The target is a putative pre-16S rRNA nuclease from bacteria.

Target sequence: MTVDFARRRGRVLGVDLGLQRTGLALSDELGLTTRGLDNLVPRSRAEDVAFLVALCREHGVVDVAVGLPLMPRSGDDSPMARRARGFAAALDDALKAAGLDVFVHLVDERGTSKEAAQRLVASDTKKRRRKELIDSEAARLLTEDVLARRR

Starting binder sequence: MKKLSKKEKEILKKVFIANTKILNAVFALKTLARAKGASPEEEKFFESFEKNFDKSQKKMTKLLLA

A model of the two together, with the target as the first chain:
Amino acid sequence: MTVDFARRRGRVLGVDLGLQRTGLALSDELGLTTRGLDNLVPRSRAEDVAFLVALCREHGVVDVAVGLPLMPRSGDDSPMARRARGFAAALDDALKAAGLDVFVHLVDERGTSKEAAQRLVASDTKKRRRKELIDSEAARLLTEDVLARRR
Amino acid sequence: MKKLSKKEKEILKKVFIANTKILNAVFALKTLARAKGASPEEEKFFESFEKNFDKSQKKMTKLLLA
């Protein structure tokens, strides 16, 4: 029995945790593209984890990218980064309990995908109308980061 | 379905990628429309577009994997 990451096939699910909305994105089966999914409105951690486990089963997800929003300069955990670590651990446990062969990755968001997306949107005074775009775009960029690691 | 040549698969990959870019643009439109209270007609358009995208992506995936 062998797991060869160079031959890993299946979708990547991107997860950008937030207090009001969790951004979601999904790759195609071939690892060529990413698309946004409708945001998840957070409930309890257990409920959100159960929803993501079901999504992974439904779409044949083999990797989950959970954003890790470290403090920009220090690299210390922000409160949201601590929440992301706890969420990722719970998700990993639940995926294993469900018998799914899925790897959970914490993806450092500093100076890369999410910060760049937030900077572009922060220049726009129509913040409410664009917030859902930020969340789903950030999730897509997390998904692409994990896909790039396969290449 | 016929097995595609290497060149035909390369062209189809370009179509596959372009199709997803269109979906991502439609998703952005859906998000903006919902912020304003999307009408039932707008919601039906987005749902239909996404359903058609899923169908075409499945077909292209089969051709690319064949």
């Amino acid at each position: 029995m062998t797991v060869d990451f160079a031959r890993r096939r299946g979708r990547v699910l991107g997860v950008d945790l937030g207090l009001q909305r969790t951004g979601l994105a999904l790759s195609d089966e071939l690892g060529l593209t990413t698309r946004g999914l409708d945001n998840l409105v957070p409930r309890s951690r257990a409920e959100d984890v159960a929803f993501l486990v079901a999504l992974c089963r439904e779409h044949g997800v083999v990797d989950v990218a959970v954003g890790l929003p470290l403090m920009p300069r220090s690299g210390d955990d922000s409160p949201m980064a601590r929440r992301a670590r706890g969420f990722a651990a719970a998700l990993d446990d639940a995926l294993k309990a469900a018998g799914l062969d899925v790897f959970v990755h914490l993806v450092d968001e500093r100076g890369t995908s999410k910060e760049a997306a937030q900077r572009l949107v922060a220049s726009d005074t129509k913040k409410r109308r664009r917030k859902e775009l930020i969340d789903s775009e950030a999730a897509r960029l997390l998904t692409e980061d994990v896909l790039a690691r396969r290449r | 379905m016929k097995k595609l040549s290497k060149k035909e698969k390369e062209i189809l990959k370009k179509v596959f990628i372009a199709n997803t870019k269109i979906l991502n643009a439609v998703f952005a439109l859906k998000t903006l429309a919902r912020a304003k209270g999307a009408s039932p007609e707008e919601e039906k358009f987005f749902e239909s577009f996404e359903k058609n995208f899923d169908k075409s992506q499945k077909k292209m995936t089969k051709l690319l994997l064949a």

All structures and binding effects described here are computed, and none has been measured.

## Variant 1: Phe27Val

Phe27Val, in the binder's first helix, is predicted to bind worse than the starting design. The phenylalanine ring lies against target Gly36, Leu37, Asp38 and Ser136, and with valine the binder cannot be placed reliably. A short, branched side chain probably cannot span this surface. The starting sequence remains the working design.

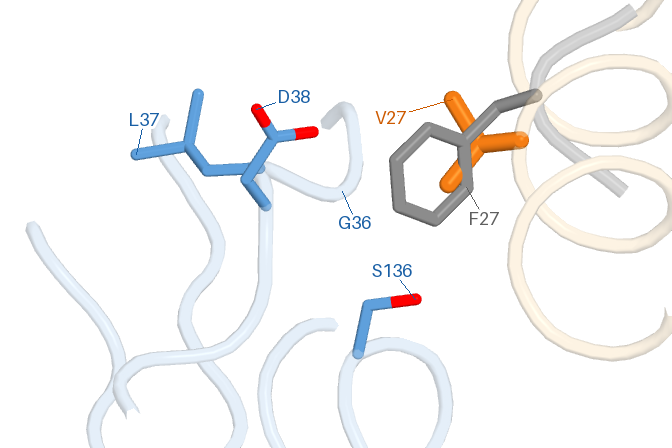
Phe27Val beside target Gly36, Leu37, Asp38 and Ser136, with the old side chain in gray, the new one in orange and target residues in blue. Only one of the repeated predictions is pictured each time, with dashes for its possible hydrogen bonds; the description keeps to bonds found in a majority of the models.

## Variant 2: Thr20Ile + Leu64Val

Thr20Ile + Leu64Val is predicted to bind far worse and is discarded. Binder Thr20 touches and hydrogen-bonds to target Thr33, while Leu64, in the second helix, rests on target Leu30. Isoleucine lacks the hydroxyl and valine has less reach, so either could be responsible. The variant's position on the target is uncertain.

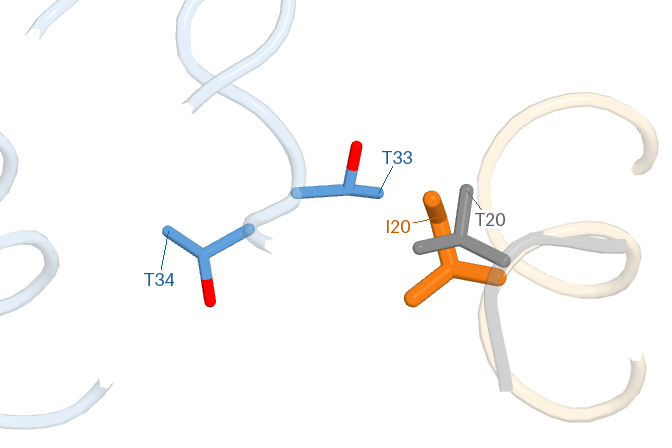
Thr20Ile with target Thr33 and Thr34.

## Variant 3: Asn24Gln

With Asn24Gln, the design is predicted to bind worse, so asparagine stays. Binder Asn24 hydrogen-bonds to the backbone of target Thr34 and lies against Arg35, both in a strand. Glutamine yields no dependable binding arrangement; its extra methylene may carry the amide past a backbone partner that has little freedom to adjust.

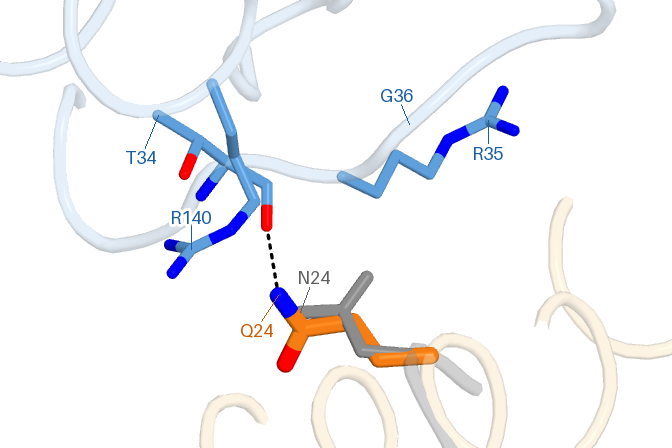
Asn24Gln with target Thr34, Arg35, Gly36 and Arg140.

## Variant 4: Lys36Ile

Lys36Ile is predicted to bind far worse and is not retained. Binder Lys36 touches target Arg129, bringing like charges together. Removing that repulsion might seem helpful, yet the isoleucine variant has no well-defined placement. The contacts do not explain a loss this large.

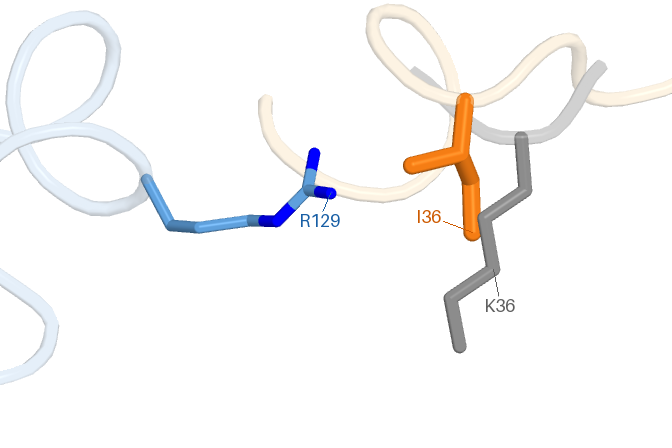
Lys36Ile with target Arg129.

## Variant 5: Leu23Ser + Arg34Phe

The pair Leu23Ser + Arg34Phe is predicted to bind far worse, leaving the working design unchanged. In the binder's first helix, Leu23 lies against target Arg35 and Arg34 forms a salt bridge with target Asp38. The mutations remove nonpolar bulk and a complementary charge, and the modelled complex becomes unreliable. Their effects cannot be separated.

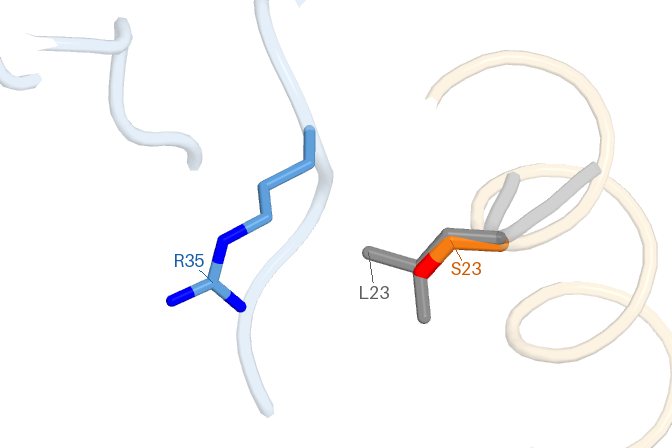
Leu23Ser with target Arg35.

## Variant 6: Ala35Glu + Gln57Glu

Ala35Glu + Gln57Glu is predicted to bind better and becomes the working design. Binder Gln57 only grazes target Asp28 and Thr33, whereas Glu57 forms a salt bridge with target Arg11. Binder Ala35 touches target Arg129, but Glu35 has no lasting partner.

Elsewhere, binder Thr61 reaches target Glu29, and Lys36 no longer brings its charge near target Arg129. Binder Phe16 and Thr31 lose touch with target Leu30 and Leu133, respectively. The new salt bridge is a plausible source of the gain, although neither mutation is tested alone.

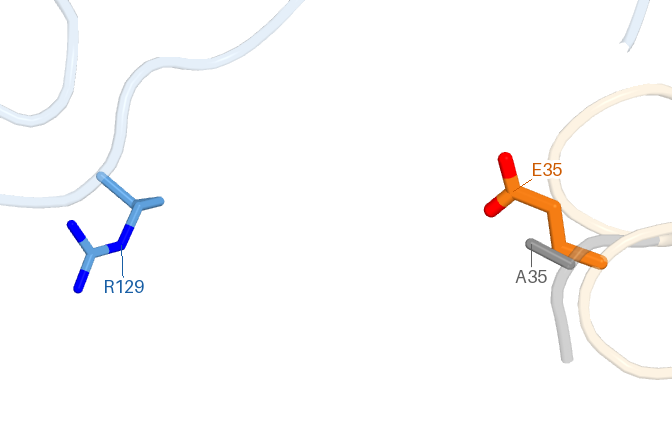
Ala35Glu with target Arg129.

## Variant 7: Phe16His + Glu57His

Combining Phe16His + Glu57His gives a variant predicted to bind far worse, and it is set aside. Binder Phe16 covers target loop residues Asp28, Leu32 and Thr33. Histidine puts a more polar ring there and, at position 57, removes the negative charge paired with target Arg11. Either may contribute, and no clear binding geometry emerges.

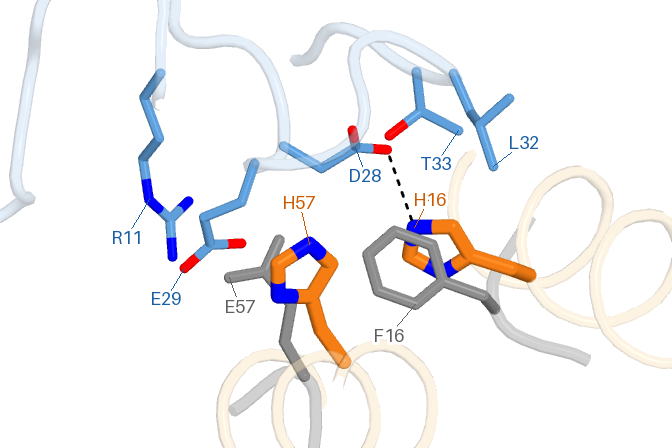
Phe16His + Glu57His with target Arg11, Asp28, Glu29, Leu32 and Thr33.

## Variant 8: Phe16Leu

Phe16Leu is predicted to bind about as well as the working design, which keeps phenylalanine. Leucine merely brushes target Asp28, Leu32 and Thr33. Binder Thr20 loses its hydrogen bond to target Thr33, and Thr61 leaves target Glu29. Binder Glu57 now touches target Asp28, while Glu50 approaches the like-charged target Asp38. The even outcome suggests that neither an aromatic ring here nor the Thr20 hydrogen bond is essential.

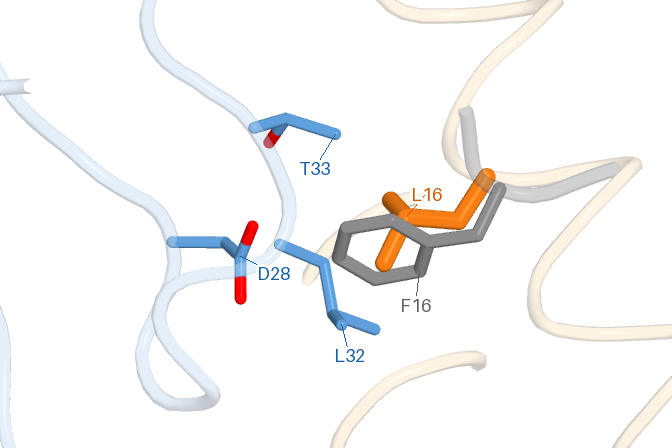
Phe16Leu with target Asp28, Leu32 and Thr33.

## Variant 9: Phe27Ala + Phe53Trp

Phe27Ala + Phe53Trp is predicted to bind far worse and is dropped. Alanine removes the ring that covers target Gly36, Leu37 and Asp38, while tryptophan enlarges the one that the binder's second helix lays against target Arg35. The binder's placement becomes doubtful. This agrees with the result for Phe27Val, but cannot be assigned to position 27 alone.

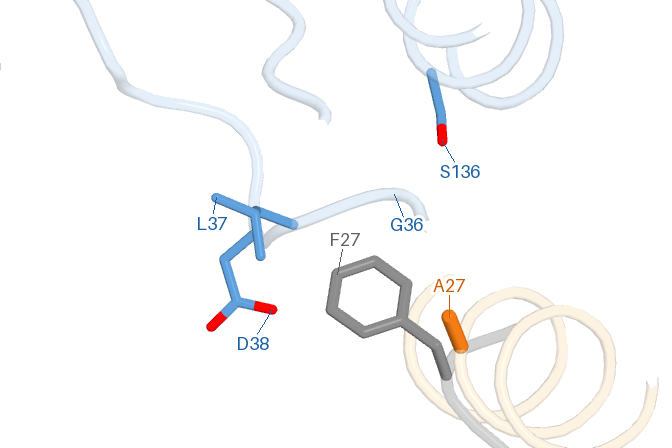
Phe27Ala with target Gly36, Leu37, Asp38 and Ser136.

## Variant 10: Phe53Trp

On its own, Phe53Trp is also predicted to bind far worse, so phenylalanine is kept. Tryptophan still meets target Arg35, and binder Asn24 gains a hydrogen bond to the backbone of target Gly36. However, binder Ile17 loses target Thr33, Thr61 loses target Glu29, and Glu57 comes against the negatively charged target Asp28. The larger ring may disturb how both helices sit, even while preserving its own contact.

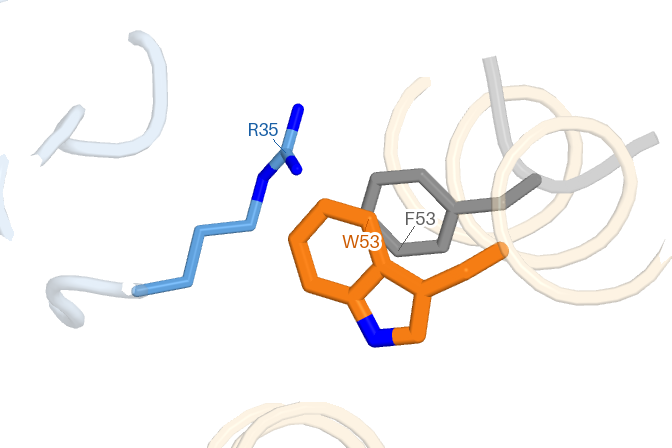
Phe53Trp with target Arg35.

## Variant 11: Phe53Leu + Glu57Met

The design carrying Phe53Leu + Glu57Met is predicted to bind far worse and is not pursued. Leucine replaces the flat ring against target Arg35, and uncharged methionine cannot form a salt bridge with target Arg11. With both changed in the binder's second helix and no trustworthy model of the complex, the cost of each remains unknown.

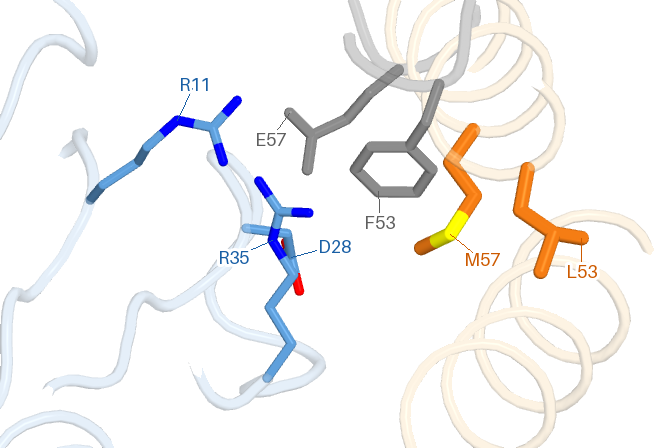
Phe53Leu + Glu57Met with target Arg11, Asp28 and Arg35.

## Variant 12: Lys13Leu

Lys13Leu is predicted to bind far worse, and the lysine remains. Binder Lys13, in the first helix, lies against target Leu32. Leucine would seem a suitable partner for that nonpolar side chain, yet the variant finds no reliable position on the target. The original contact offers no clear explanation.

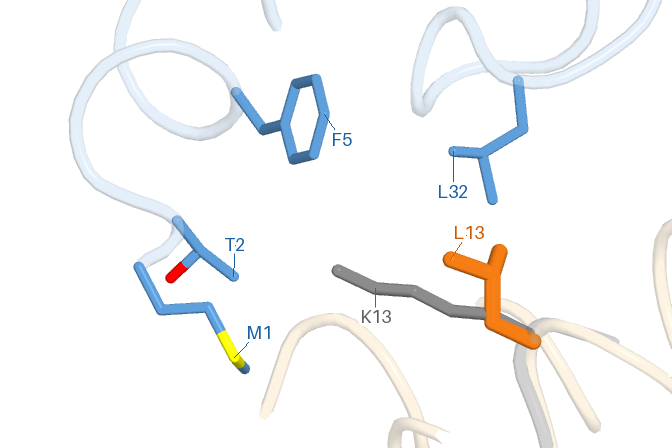
Lys13Leu, laid onto the earlier design's pose, with target Met1, Thr2, Phe5 and Leu32.

## Variant 13: Leu23Lys + Glu57Trp

With Leu23Lys + Glu57Trp, the binder is predicted to bind far worse, and neither mutation is kept. Lysine introduces a positive charge where binder Leu23 meets target Arg35, and tryptophan replaces the acidic partner of target Arg11 with a bulky ring. Both plausibly suit these arginines poorly, although the resulting structure is too uncertain to show how.

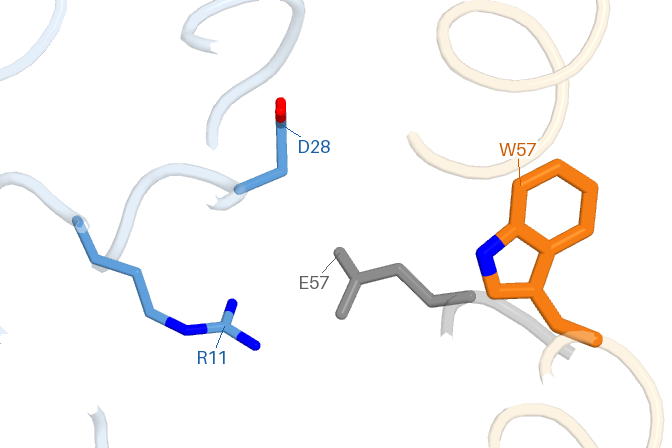
Glu57Trp, laid onto the earlier design's pose, with target Arg11 and Asp28.

## Variant 14: Leu23Phe

Leu23Phe is predicted to bind better and joins Glu35 and Glu57 in the working design. Like leucine, phenylalanine lies against target Arg35, but its broad aromatic face may suit the flat, charged end of arginine better. Binder Leu65 also reaches target Arg9, and Asn24 adds a hydrogen bond to the backbone of target Gly36. That bond appears with Phe53Trp too, so it does not by itself ensure a gain.

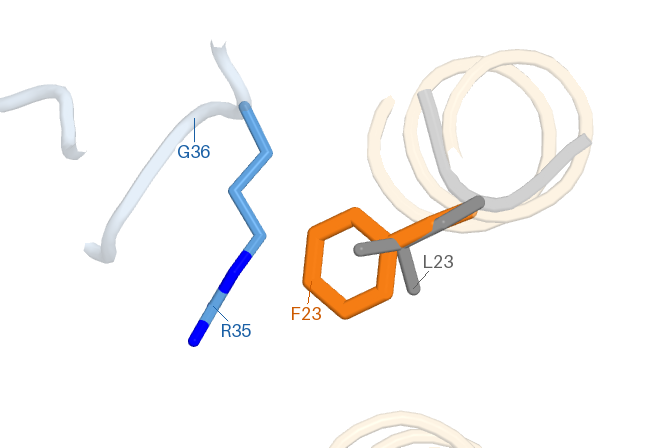
Leu23Phe with target Arg35 and Gly36.

## Variant 15: Ala25Glu

Ala25Glu leaves predicted binding essentially unchanged and is not adopted. Neither alanine nor glutamate at this first-helix position makes a persistent contact with the target, which probably explains why the added charge matters little. Binder Leu65 loses its contact with target Arg9, at no evident cost.

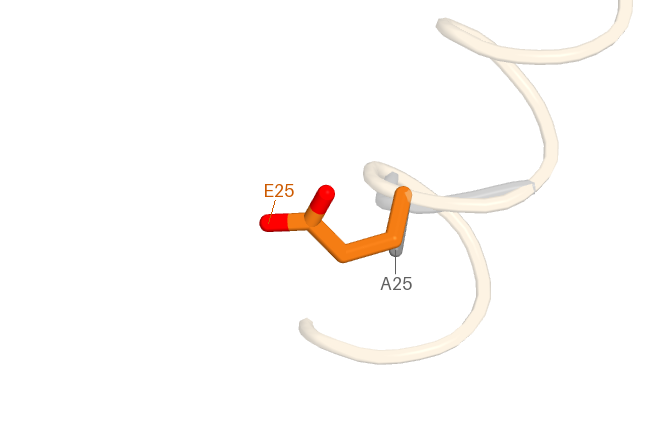
Ala25Glu, with no target residue close enough to be drawn.

## Variant 16: Thr31Val

Thr31Val is predicted to bind about equally well, and the working design retains threonine. Binder Thr31 touches target Glu132; valine, similar in shape but without a hydroxyl, touches both Glu132 and Leu133. Binder Phe27 also regains contact with target Ser136. The hydroxyl thus seems dispensable, and the added contacts bring no clear benefit.

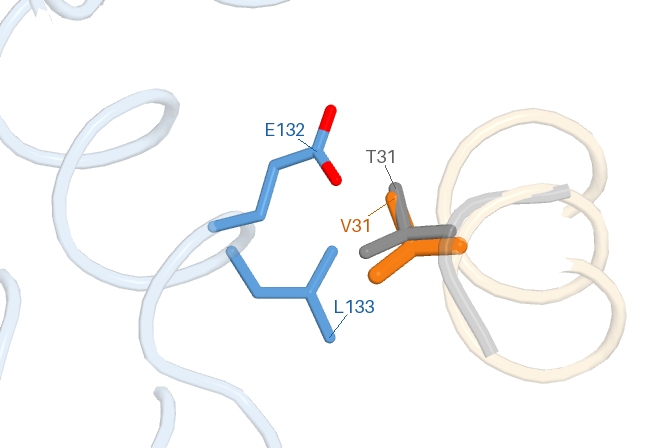
Thr31Val with target Glu132 and Leu133.

## Variant 17: Ala28Ile + Lys30Gln

Ala28Ile + Lys30Gln is predicted to bind worse and is not carried forward. Isoleucine turns the marginal contact of binder Ala28 with target Leu133 into a full one, while glutamine replaces the salt bridge from binder Lys30 to target Asp38 with a hydrogen bond. Binder Glu50 gains a salt bridge with target Arg35. The weaker pairing with Asp38 may outweigh these gains, though the added bulk at position 28 could also be at fault.

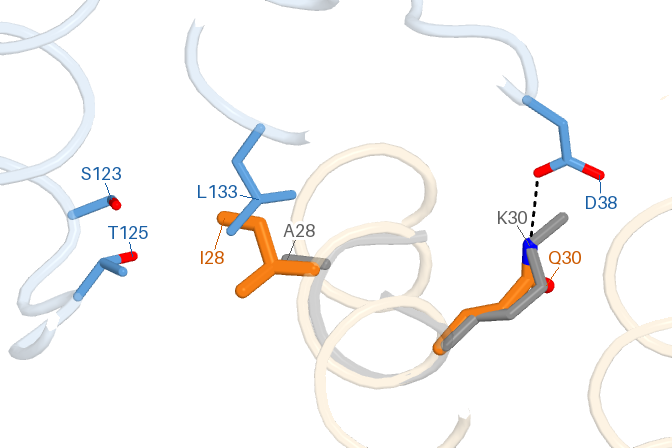
Ala28Ile + Lys30Gln with target Asp38, Ser123, Thr125 and Leu133.

## Variant 18: Leu32Ala

The binder mutation Leu32Ala is predicted to bind better and enters the working design. By this stage the leucine only skims target Arg129, and alanine has no sustained target contact. No new interaction accounts for the gain. Removing an underused side chain may let the first helix settle more easily, but this is conjecture.

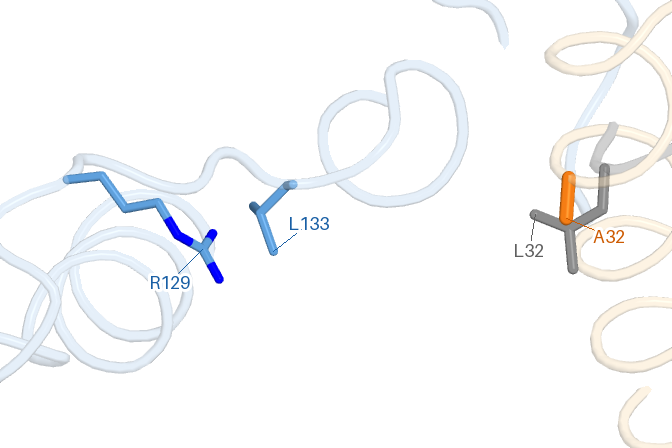
Binder Leu32Ala with target Arg129 and Leu133.

## Variant 19: Asn24Gln

Introduced into the current working design, Asn24Gln is again predicted to bind worse and is rejected. Binder Asn24 now hydrogen-bonds to the backbone of target Thr34 and Gly36 and touches Arg35 and Arg140. Glutamine keeps only the Arg35 contact. The same outcome in two backgrounds suggests that this site needs the amide at asparagine's shorter reach.

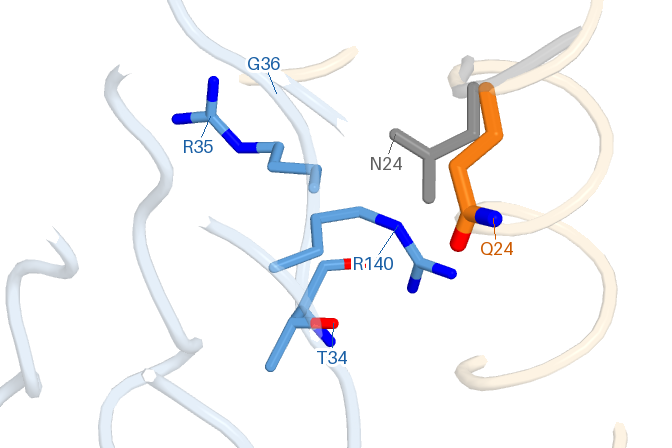
Asn24Gln with target Thr34, Arg35, Gly36 and Arg140.

## The final design and what the target favors

The best design is variant 18, which carries Leu23Phe + Leu32Ala + Ala35Glu + Gln57Glu. It is predicted to bind far better than the starting design, and its interface is modelled with confidence.

Final binder sequence: MKKLSKKEKEILKKVFIANTKIFNAVFALKTAAREKGASPEEEKFFESFEKNFDKSEKKMTKLLLA

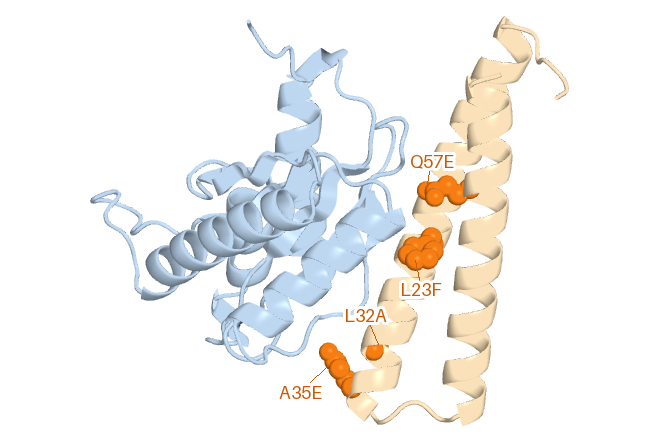
The final complex, with the target in pale blue, the binder in pale orange and side chains that differ from the start as orange spheres.

The predictions favor a binder built around the target strand from Thr34 to Gly36. Binder Asn24 supplies a short amide that hydrogen-bonds to its backbone. Target Arg35 is met by phenylalanines at binder positions 23 and 53 and by a salt bridge from Asp54, while binder Phe27 covers target Gly36 through Asp38 and reaches Ser136.

Around this center, the predictions favor complementary charges: binder Lys30 and Arg34 beside target Asp38, and Glu57 beside target Arg11. The evidence for these comes only from paired mutations. The target loop from Asp28 to Thr33 receives largely nonpolar contacts from binder Phe16, Ile17, Thr20, Thr61, Leu64 and Leu65, with leucine tolerated at position 16. Binder positions 25 and 31 accept the substitutions tried, and alanine is preferred to leucine at position 32.

The predictions argue against lengthening binder Asn24, shrinking Phe27 or enlarging Phe53 to tryptophan. They also disfavor leucine in place of Lys13 and isoleucine in place of Lys36, for reasons the contacts leave unclear. On this target, predicted binding appears to depend more on the fit and charge of particular side chains than on added nonpolar bulk.